Engineer: The target is a plasmid stabilization protein from Actinomycetes. Its surface mixes charged and greasy side chains, so a binder must cover nonpolar patches without stranding polar groups away from water.

The target sequence is: MSDWTWEYLPDAENVVGGLDPQIKHDVERLAQRLADAAAVKYLGDPPIHESGVSRLLDHAEGRLIVWYQEHRRLTTVLIIRVQHWPESDAP

The starting nanobody is: QVQLQESGGGSVQAGGSLKLSCAASGRTSSISVFGWFRQAPGQDREFVATIDWNGLTSYADSVKGRFTISRDNAKNTGYLQMNSLKPEDTAVYYCAAELSSLGFGGYSFDYWGQGTQVTVSS

In silico complex, binder last:
Amino acid sequence: MSDWTWEYLPDAENVVGGLDPQIKHDVERLAQRLADAAAVKYLGDPPIHESGVSRLLDHAEGRLIVWYQEHRRLTTVLIIRVQHWPESDAP
Amino acid sequence: QVQLQESGGGSVQAGGSLKLSCAASGRTSSISVFGWFRQAPGQDREFVATIDWNGLTSYADSVKGRFTISRDNAKNTGYLQMNSLKPEDTAVYYCAAELSSLGFGGYSFDYWGQGTQVTVSS
Repeated sequence: MSDWTWEYLPDAENVVGGLDPQIKHDVERLAQRLADAAAVKYLGDPPIHESGVSRLLDHAEGRLIVWYQEHRRLTTVLIIRVQHWPESDAP
Repeated sequence: QVQLQESGGGSVQAGGSLKLSCAASGRTSSISVFGWFRQAPGQDREFVATIDWNGLTSYADSVKGRFTISRDNAKNTGYLQMNSLKPEDTAVYYCAAELSSLGFGGYSFDYWGQGTQVTVSS
């Protein structure tokens, strides 16, 4: 059972406010998959005794790069930065 | 507006090295991210590497450990050091730049260069 969620940090406007709605939707689907992956990654692990926040991680997929952190104490993936580029016939 | 010009491409034997440069001109004070992409004949453009103004990097899995992206903010230039080159690295390499936001995140690469050919022979 996954108990991990995801959130934009500091908020959606600052992280994805400049993206078209379809691309924002793609980001949100990826964020959910990152949260589901974190739930599996930390399944059964004892809580860490320090901050509970990972170093800054990145994931590149399709035409997106997402930078994020895994907050183990909050069981939350924090989406911090997003980069997107158009399909190859744009130039 | 910003204009990007790649240089440093060419032909090299497998195992060799090349260093690409991307010189930016125009209103370059707004460049937040340099990126490198590549496109082989008959294929879609592939992400290679990015670097932001603080030096935070991201790489495609196919190039990790072999390629290094860097930038010189004083010269408004991005670089891609390519080591241990393989024939599958043969492609036209494009530089791209993202400008600073309008106060919102989620930037897209807005500017692209014309491309420079890299050919790696066996």

Analyst: All structures and binding effects here are computed, not measured. Numbering runs sequentially along each chain, with no antibody scheme. Each substitution is made on the binder and compared with the incumbent, the best design so far.

Engineer: The start has no reliable pose, so its CDR3 residue S108 has no known partner. Is predicted binding worse or better with S108->T?

Analyst: Neither; about the same. The added methyl leaves the pose unresolved.

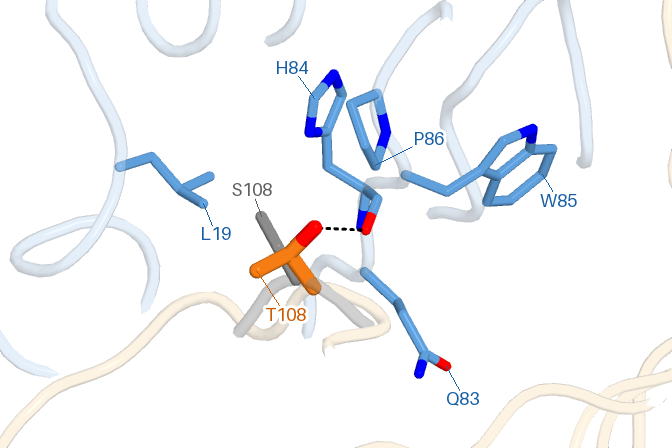
S108->T near target Q83, H84 and W85, with the old side chain gray, the new one orange and target residues blue. These views use one predicted model apiece and draw its polar contacts as dashes; only those that persist from model to model count as bonds in the text.

Engineer: T57 in CDR2 has no assignable contacts either. Explain what T57->D does.

Analyst: It leaves predicted binding about unchanged. A negative charge here brings no dependable pose.

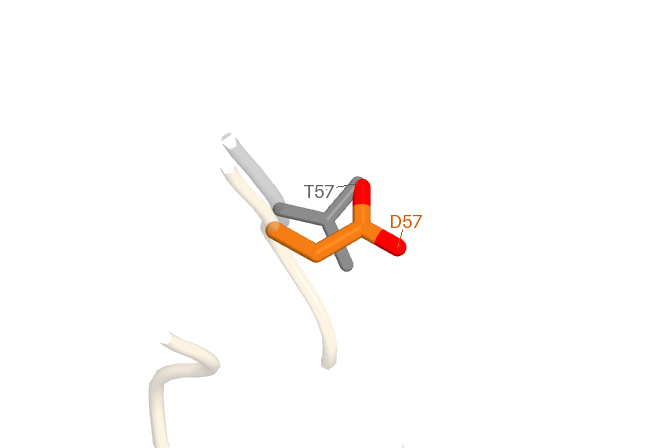
T57->D, with no target residue close enough to draw.

Engineer: Consider E98->N, at a CDR3 position also without defined partners. Does it raise, lower or preserve binding?

Analyst: Preserves it, in the prediction. With the charge removed, placement remains uncertain.

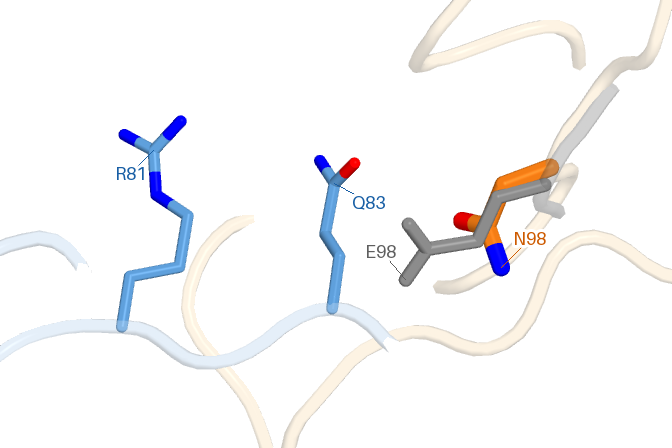
E98->N near target R81 and Q83.

Engineer: Would T50->S in CDR2, again with no established contacts, beat the incumbent?

Analyst: Probably not; they'd be even. Dropping the methyl settles no pose, so we keep the start.

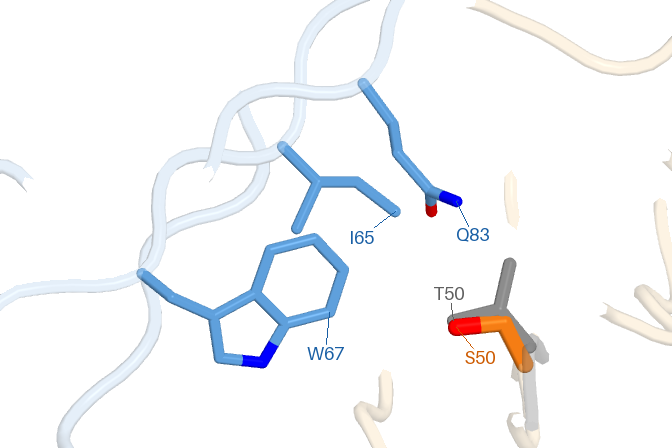
T50->S near target I65, W67 and Q83.

Engineer: Y107 in CDR3 has no defined partner. Is binding worse or better with Y107->G?

Analyst: Better, as modelled, and this becomes the incumbent. A pose emerges, with G107 hydrogen bonding backbone to backbone with target V82 and H84. Removing the ring probably lets the loop lie against that strand.

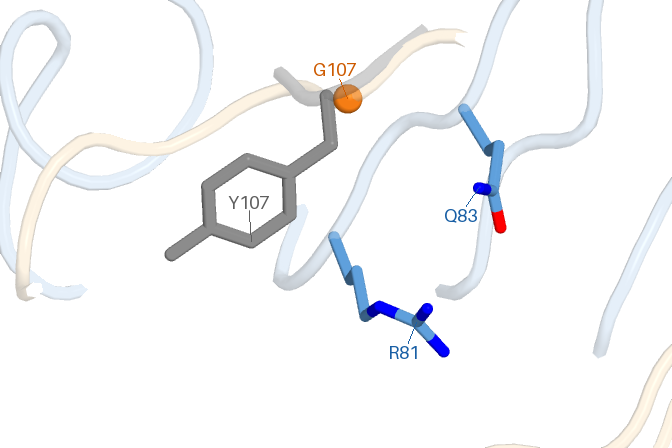
Y107->G near target R81 and Q83.

Engineer: Binder G105 now makes backbone hydrogen bonds with target E13, N14 and G18. Explain what G105->L does.

Analyst: It enhances predicted binding and is carried forward. L105 retains only the N14 bond but packs against target N14 and V15. Binder W53, F104 and S108 also gain packing on target R81, G18 and H84, respectively. Burying leucine against the helix plausibly outweighs the lost bonds.

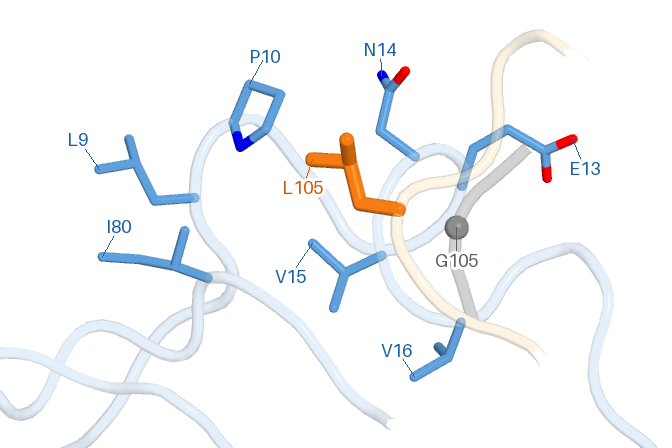
G105->L near target E13, N14 and V15.

Engineer: Consider G106->S, where the glycine's backbone bonds to that of target V15. Does it raise, lower or preserve binding?

Analyst: Lowers it, by prediction. Serine bonds to the V15 backbone and touches target L19 and V82. Binder T50 gains contact with target I65, but binder S58 loses it, and hydrogen bonds from binder T57 and S108 disappear. Even a small side chain may shift the fit.

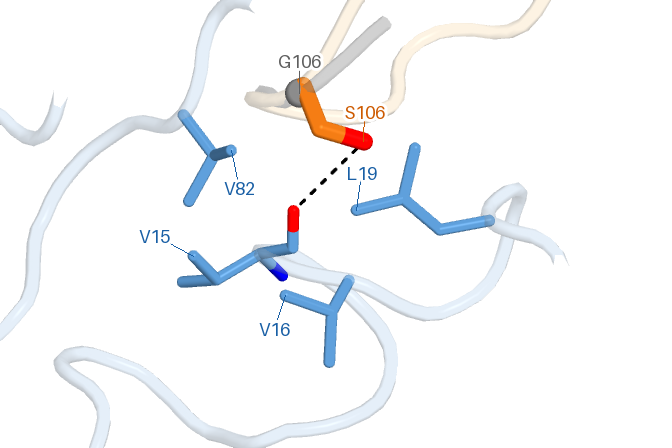
G106->S near target V15, L19 and V82.

Engineer: Binder L56, in CDR2, rests against the target's own L56 and W67. Would L56->N beat the incumbent?

Analyst: Probably not; it would fall short. Asparagine keeps W67 but loses the target leucine, and binder T50, T57 and S58 lose contacts too. A polar amide seems a poor match for this greasy patch.

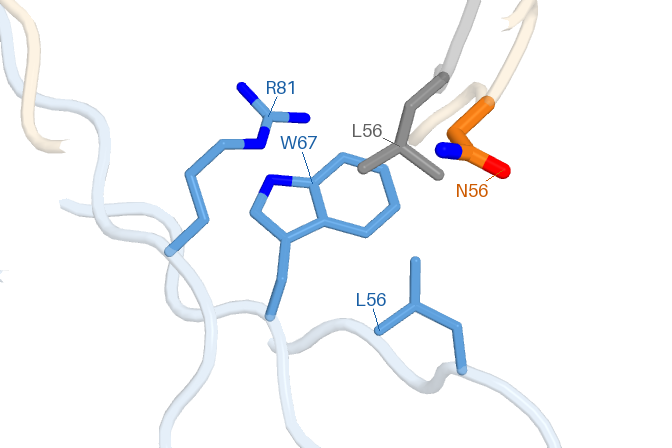
L56->N near target L56, W67 and R81.

Engineer: F109 in CDR3 packs against target Q83 and W85 and bonds to the H84 backbone. Is binding worse or better with F109->Y?

Analyst: Worse, as computed. Tyrosine keeps the packing and adds a hydrogen bond to Q83, but the backbone bond goes, as does binder S108's bond to H84. Accommodating the hydroxyl may pull the loop off the strand.

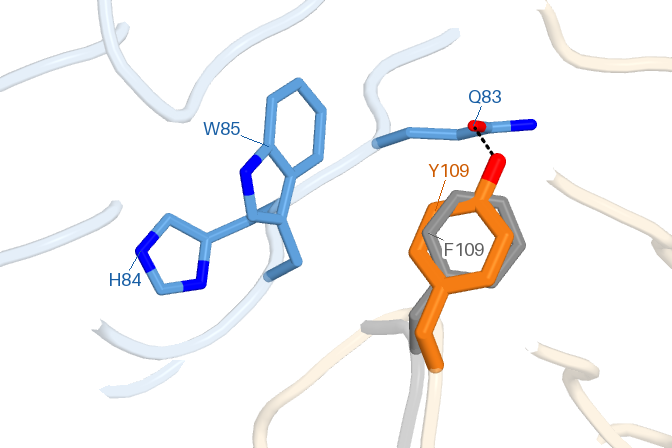
F109->Y near target Q83, H84 and W85.

Engineer: L102 in CDR3 has no persistent contact with the target. Explain what L102->R does.

Analyst: It enhances predicted binding, giving a new incumbent. Arginine finds no lasting partner either, so contacts don't explain the gain. It might suit solvent exposure or the target's net negative charge.

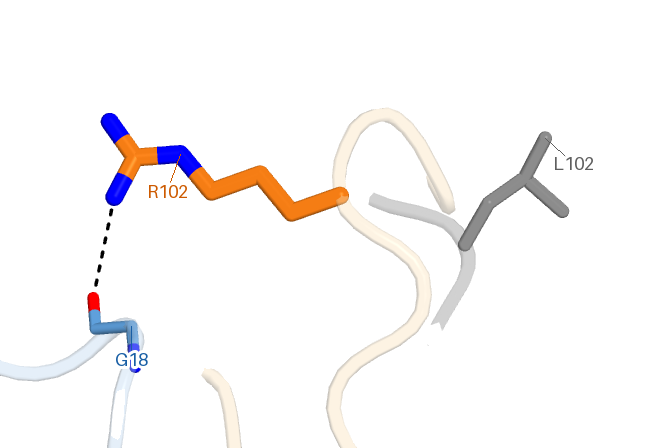
L102->R near target G18.

Engineer: Consider L56->I, replacing the binder leucine that meets target L56 and W67. Does it raise, lower or preserve binding?

Analyst: Lowers it, in the model. Isoleucine touches only W67, and binder S108 loses its packing against target H84. Being equally greasy apparently isn't enough; shape seems to matter too.

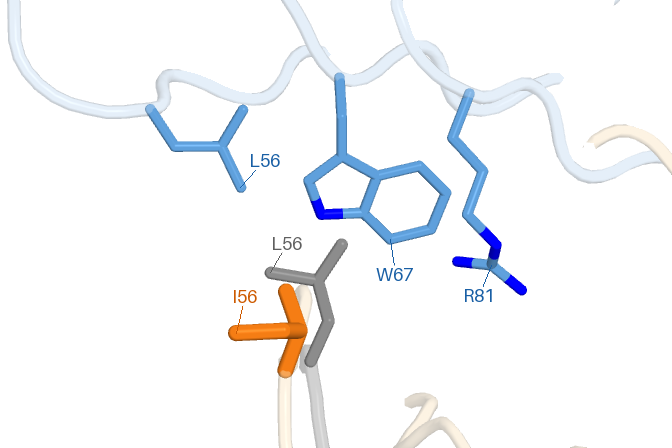
L56->I near target L56, W67 and R81.

Engineer: Binder T50 now lies against target W67. Would T50->L beat the incumbent?

Analyst: Probably not; it would fall far short. Leucine reaches target I65, W67 and Q83, but binder W53, L56 and S58 lose packing on target R81, L56 and D58, respectively. The extra bulk likely props CDR2 away.

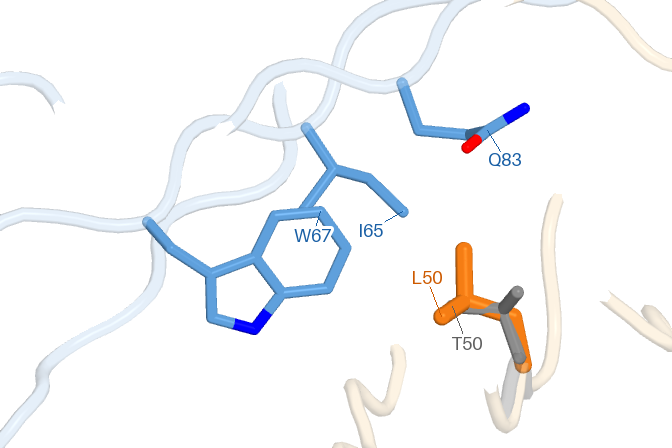
T50->L near target I65, W67 and Q83.

Engineer: Binder G106 still bonds to the target V15 backbone. With R102 in place, is binding worse or better with G106->S?

Analyst: Much worse, as predicted. Serine again bonds to V15 and touches target L19 and V82, this time with no losses evident elsewhere. Contacts don't explain the drop, though the loop may need glycine's backbone freedom.

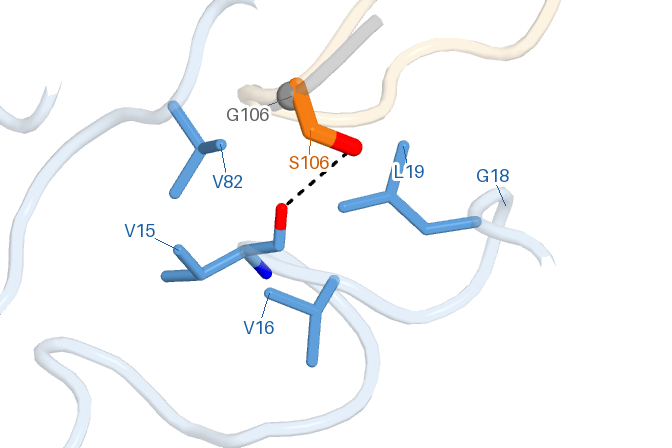
G106->S near target V15, G18, L19 and V82.

Engineer: S32 in CDR1 has no regular partner on the target. Explain what S32->Q does.

Analyst: It impairs predicted binding. Glutamine also finds no partner, and binder L105 even gains a backbone hydrogen bond to target R81, so the cause is unclear.

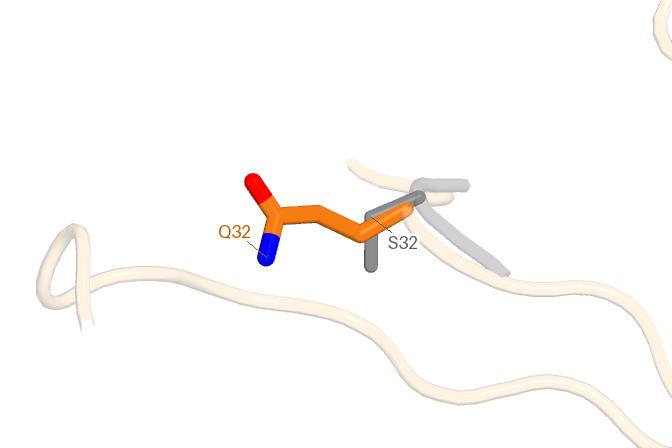
S32->Q, with no target residue close enough to draw.

Engineer: Consider G107->K, where the glycine's backbone bonds to target V82, Q83 and H84. Does it raise, lower or preserve binding?

Analyst: Lowers it sharply, in the prediction. Only the H84 bond survives, while binder F104 comes off target G18 and binder L105 off target N14. As with the original tyrosine, a large side chain probably keeps the loop from seating.

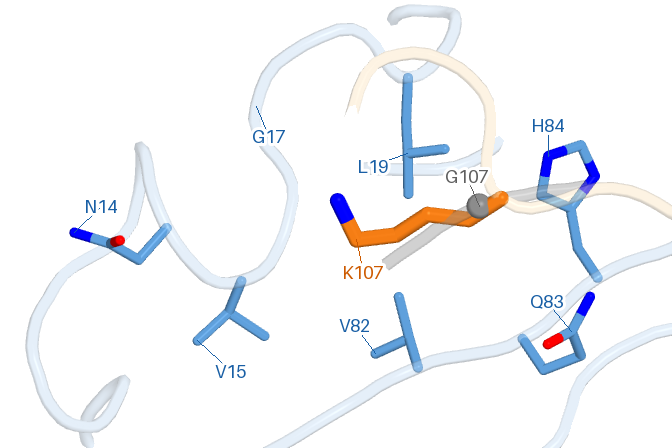
G107->K near target N14, V82, Q83 and H84.

Engineer: S58 in CDR2 hydrogen bonds to target D58 and packs against it, I65 and W67. Would S58->R beat the incumbent?

Analyst: Probably not; it would fall well behind. Arginine forms a salt bridge with D58 but gives up I65, and binder F47, T50 and W53 lose packing on target A60, W67 and R81, respectively. The charge suits, but the length likely disrupts a close fit.

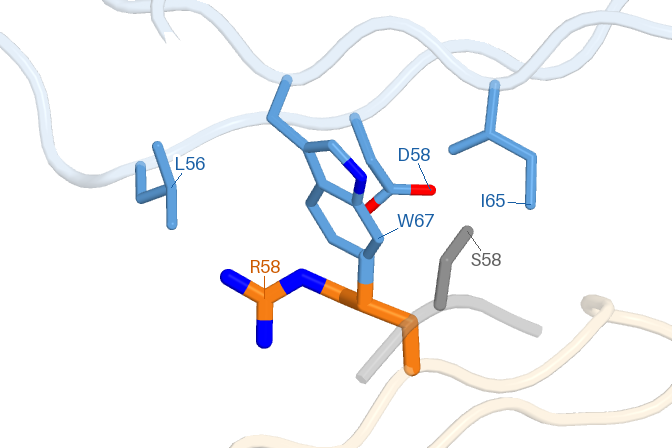
S58->R near target D58, I65 and W67.

Engineer: Binder F109 still contacts target Q83, H84 and W85. Is binding worse or better with F109->Q?

Analyst: Far worse, as modelled. Glutamine holds no lasting contact and the pose shifts. Binder V33 and A96 now meet target W85, while framework F47 leaves it and R45 leaves target S88. The phenyl ring probably anchors the original arrangement.

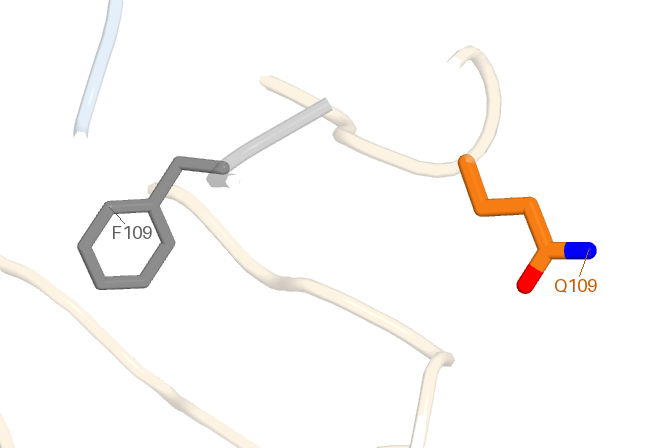
F109->Q, with the old binder laid onto the new pose and no target residue close enough to draw.

Engineer: Return to binder L56, against target L56 and W67. Explain what L56->Y does.

Analyst: It greatly impairs predicted binding. Tyrosine keeps the target leucine but loses W67, as does binder T57's backbone bond, although binder D52 gains packing on target R81. Like asparagine and isoleucine, it seems unable to fit against both partners at once.

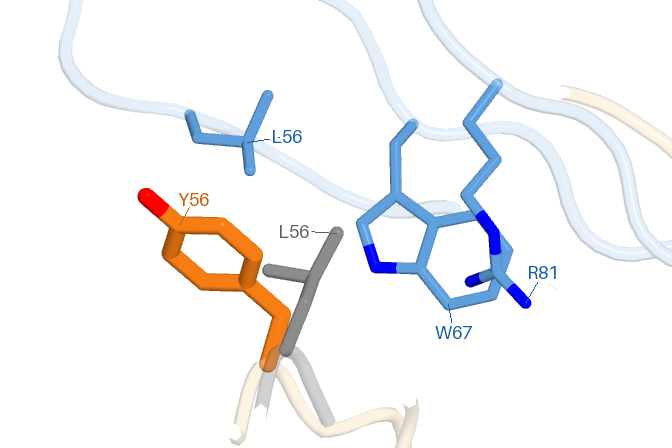
L56->Y near target L56, W67 and R81.

Engineer: Which design is best overall?

Analyst: The one carrying L102->R/G105->L/Y107->G. It is predicted to bind far better than the start, with moderate confidence in its interface.

Its sequence is: QVQLQESGGGSVQAGGSLKLSCAASGRTSSISVFGWFRQAPGQDREFVATIDWNGLTSYADSVKGRFTISRDNAKNTGYLQMNSLKPEDTAVYYCAAELSSRGFLGGSFDYWGQGTQVTVSS

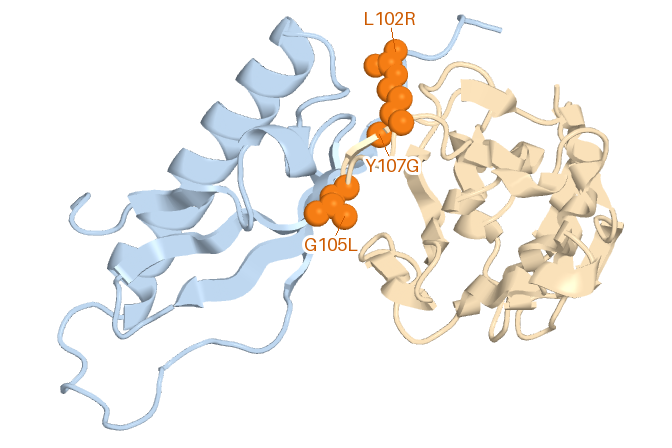
The final complex, with the target pale blue, the binder pale orange and side chains that differ from the start as orange spheres.

Engineer: What does this target want from a binder?

Analyst: The predictions favor a CDR3 that bonds through its backbone to both the helix and the V82 to H84 strand. That means glycine at binder 106 and 107, leucine at 105 against target N14 and V15, and phenylalanine at 109 against target W85, which framework F37, F47 and W112 also contact. Arginine is preferred to leucine at 102, for uncertain reasons.

In CDR2, they favor leucine at 56, spanning target L56 and W67, and compact residues at 50 and 58. Binder D52 forms a salt bridge with target R81, though no substitution tests it. They disfavor added bulk at 50, 58, 106 and 107, and polar replacements at 56 and 109. In these models, a new hydrogen bond or salt bridge does not pay when the surrounding contacts are lost.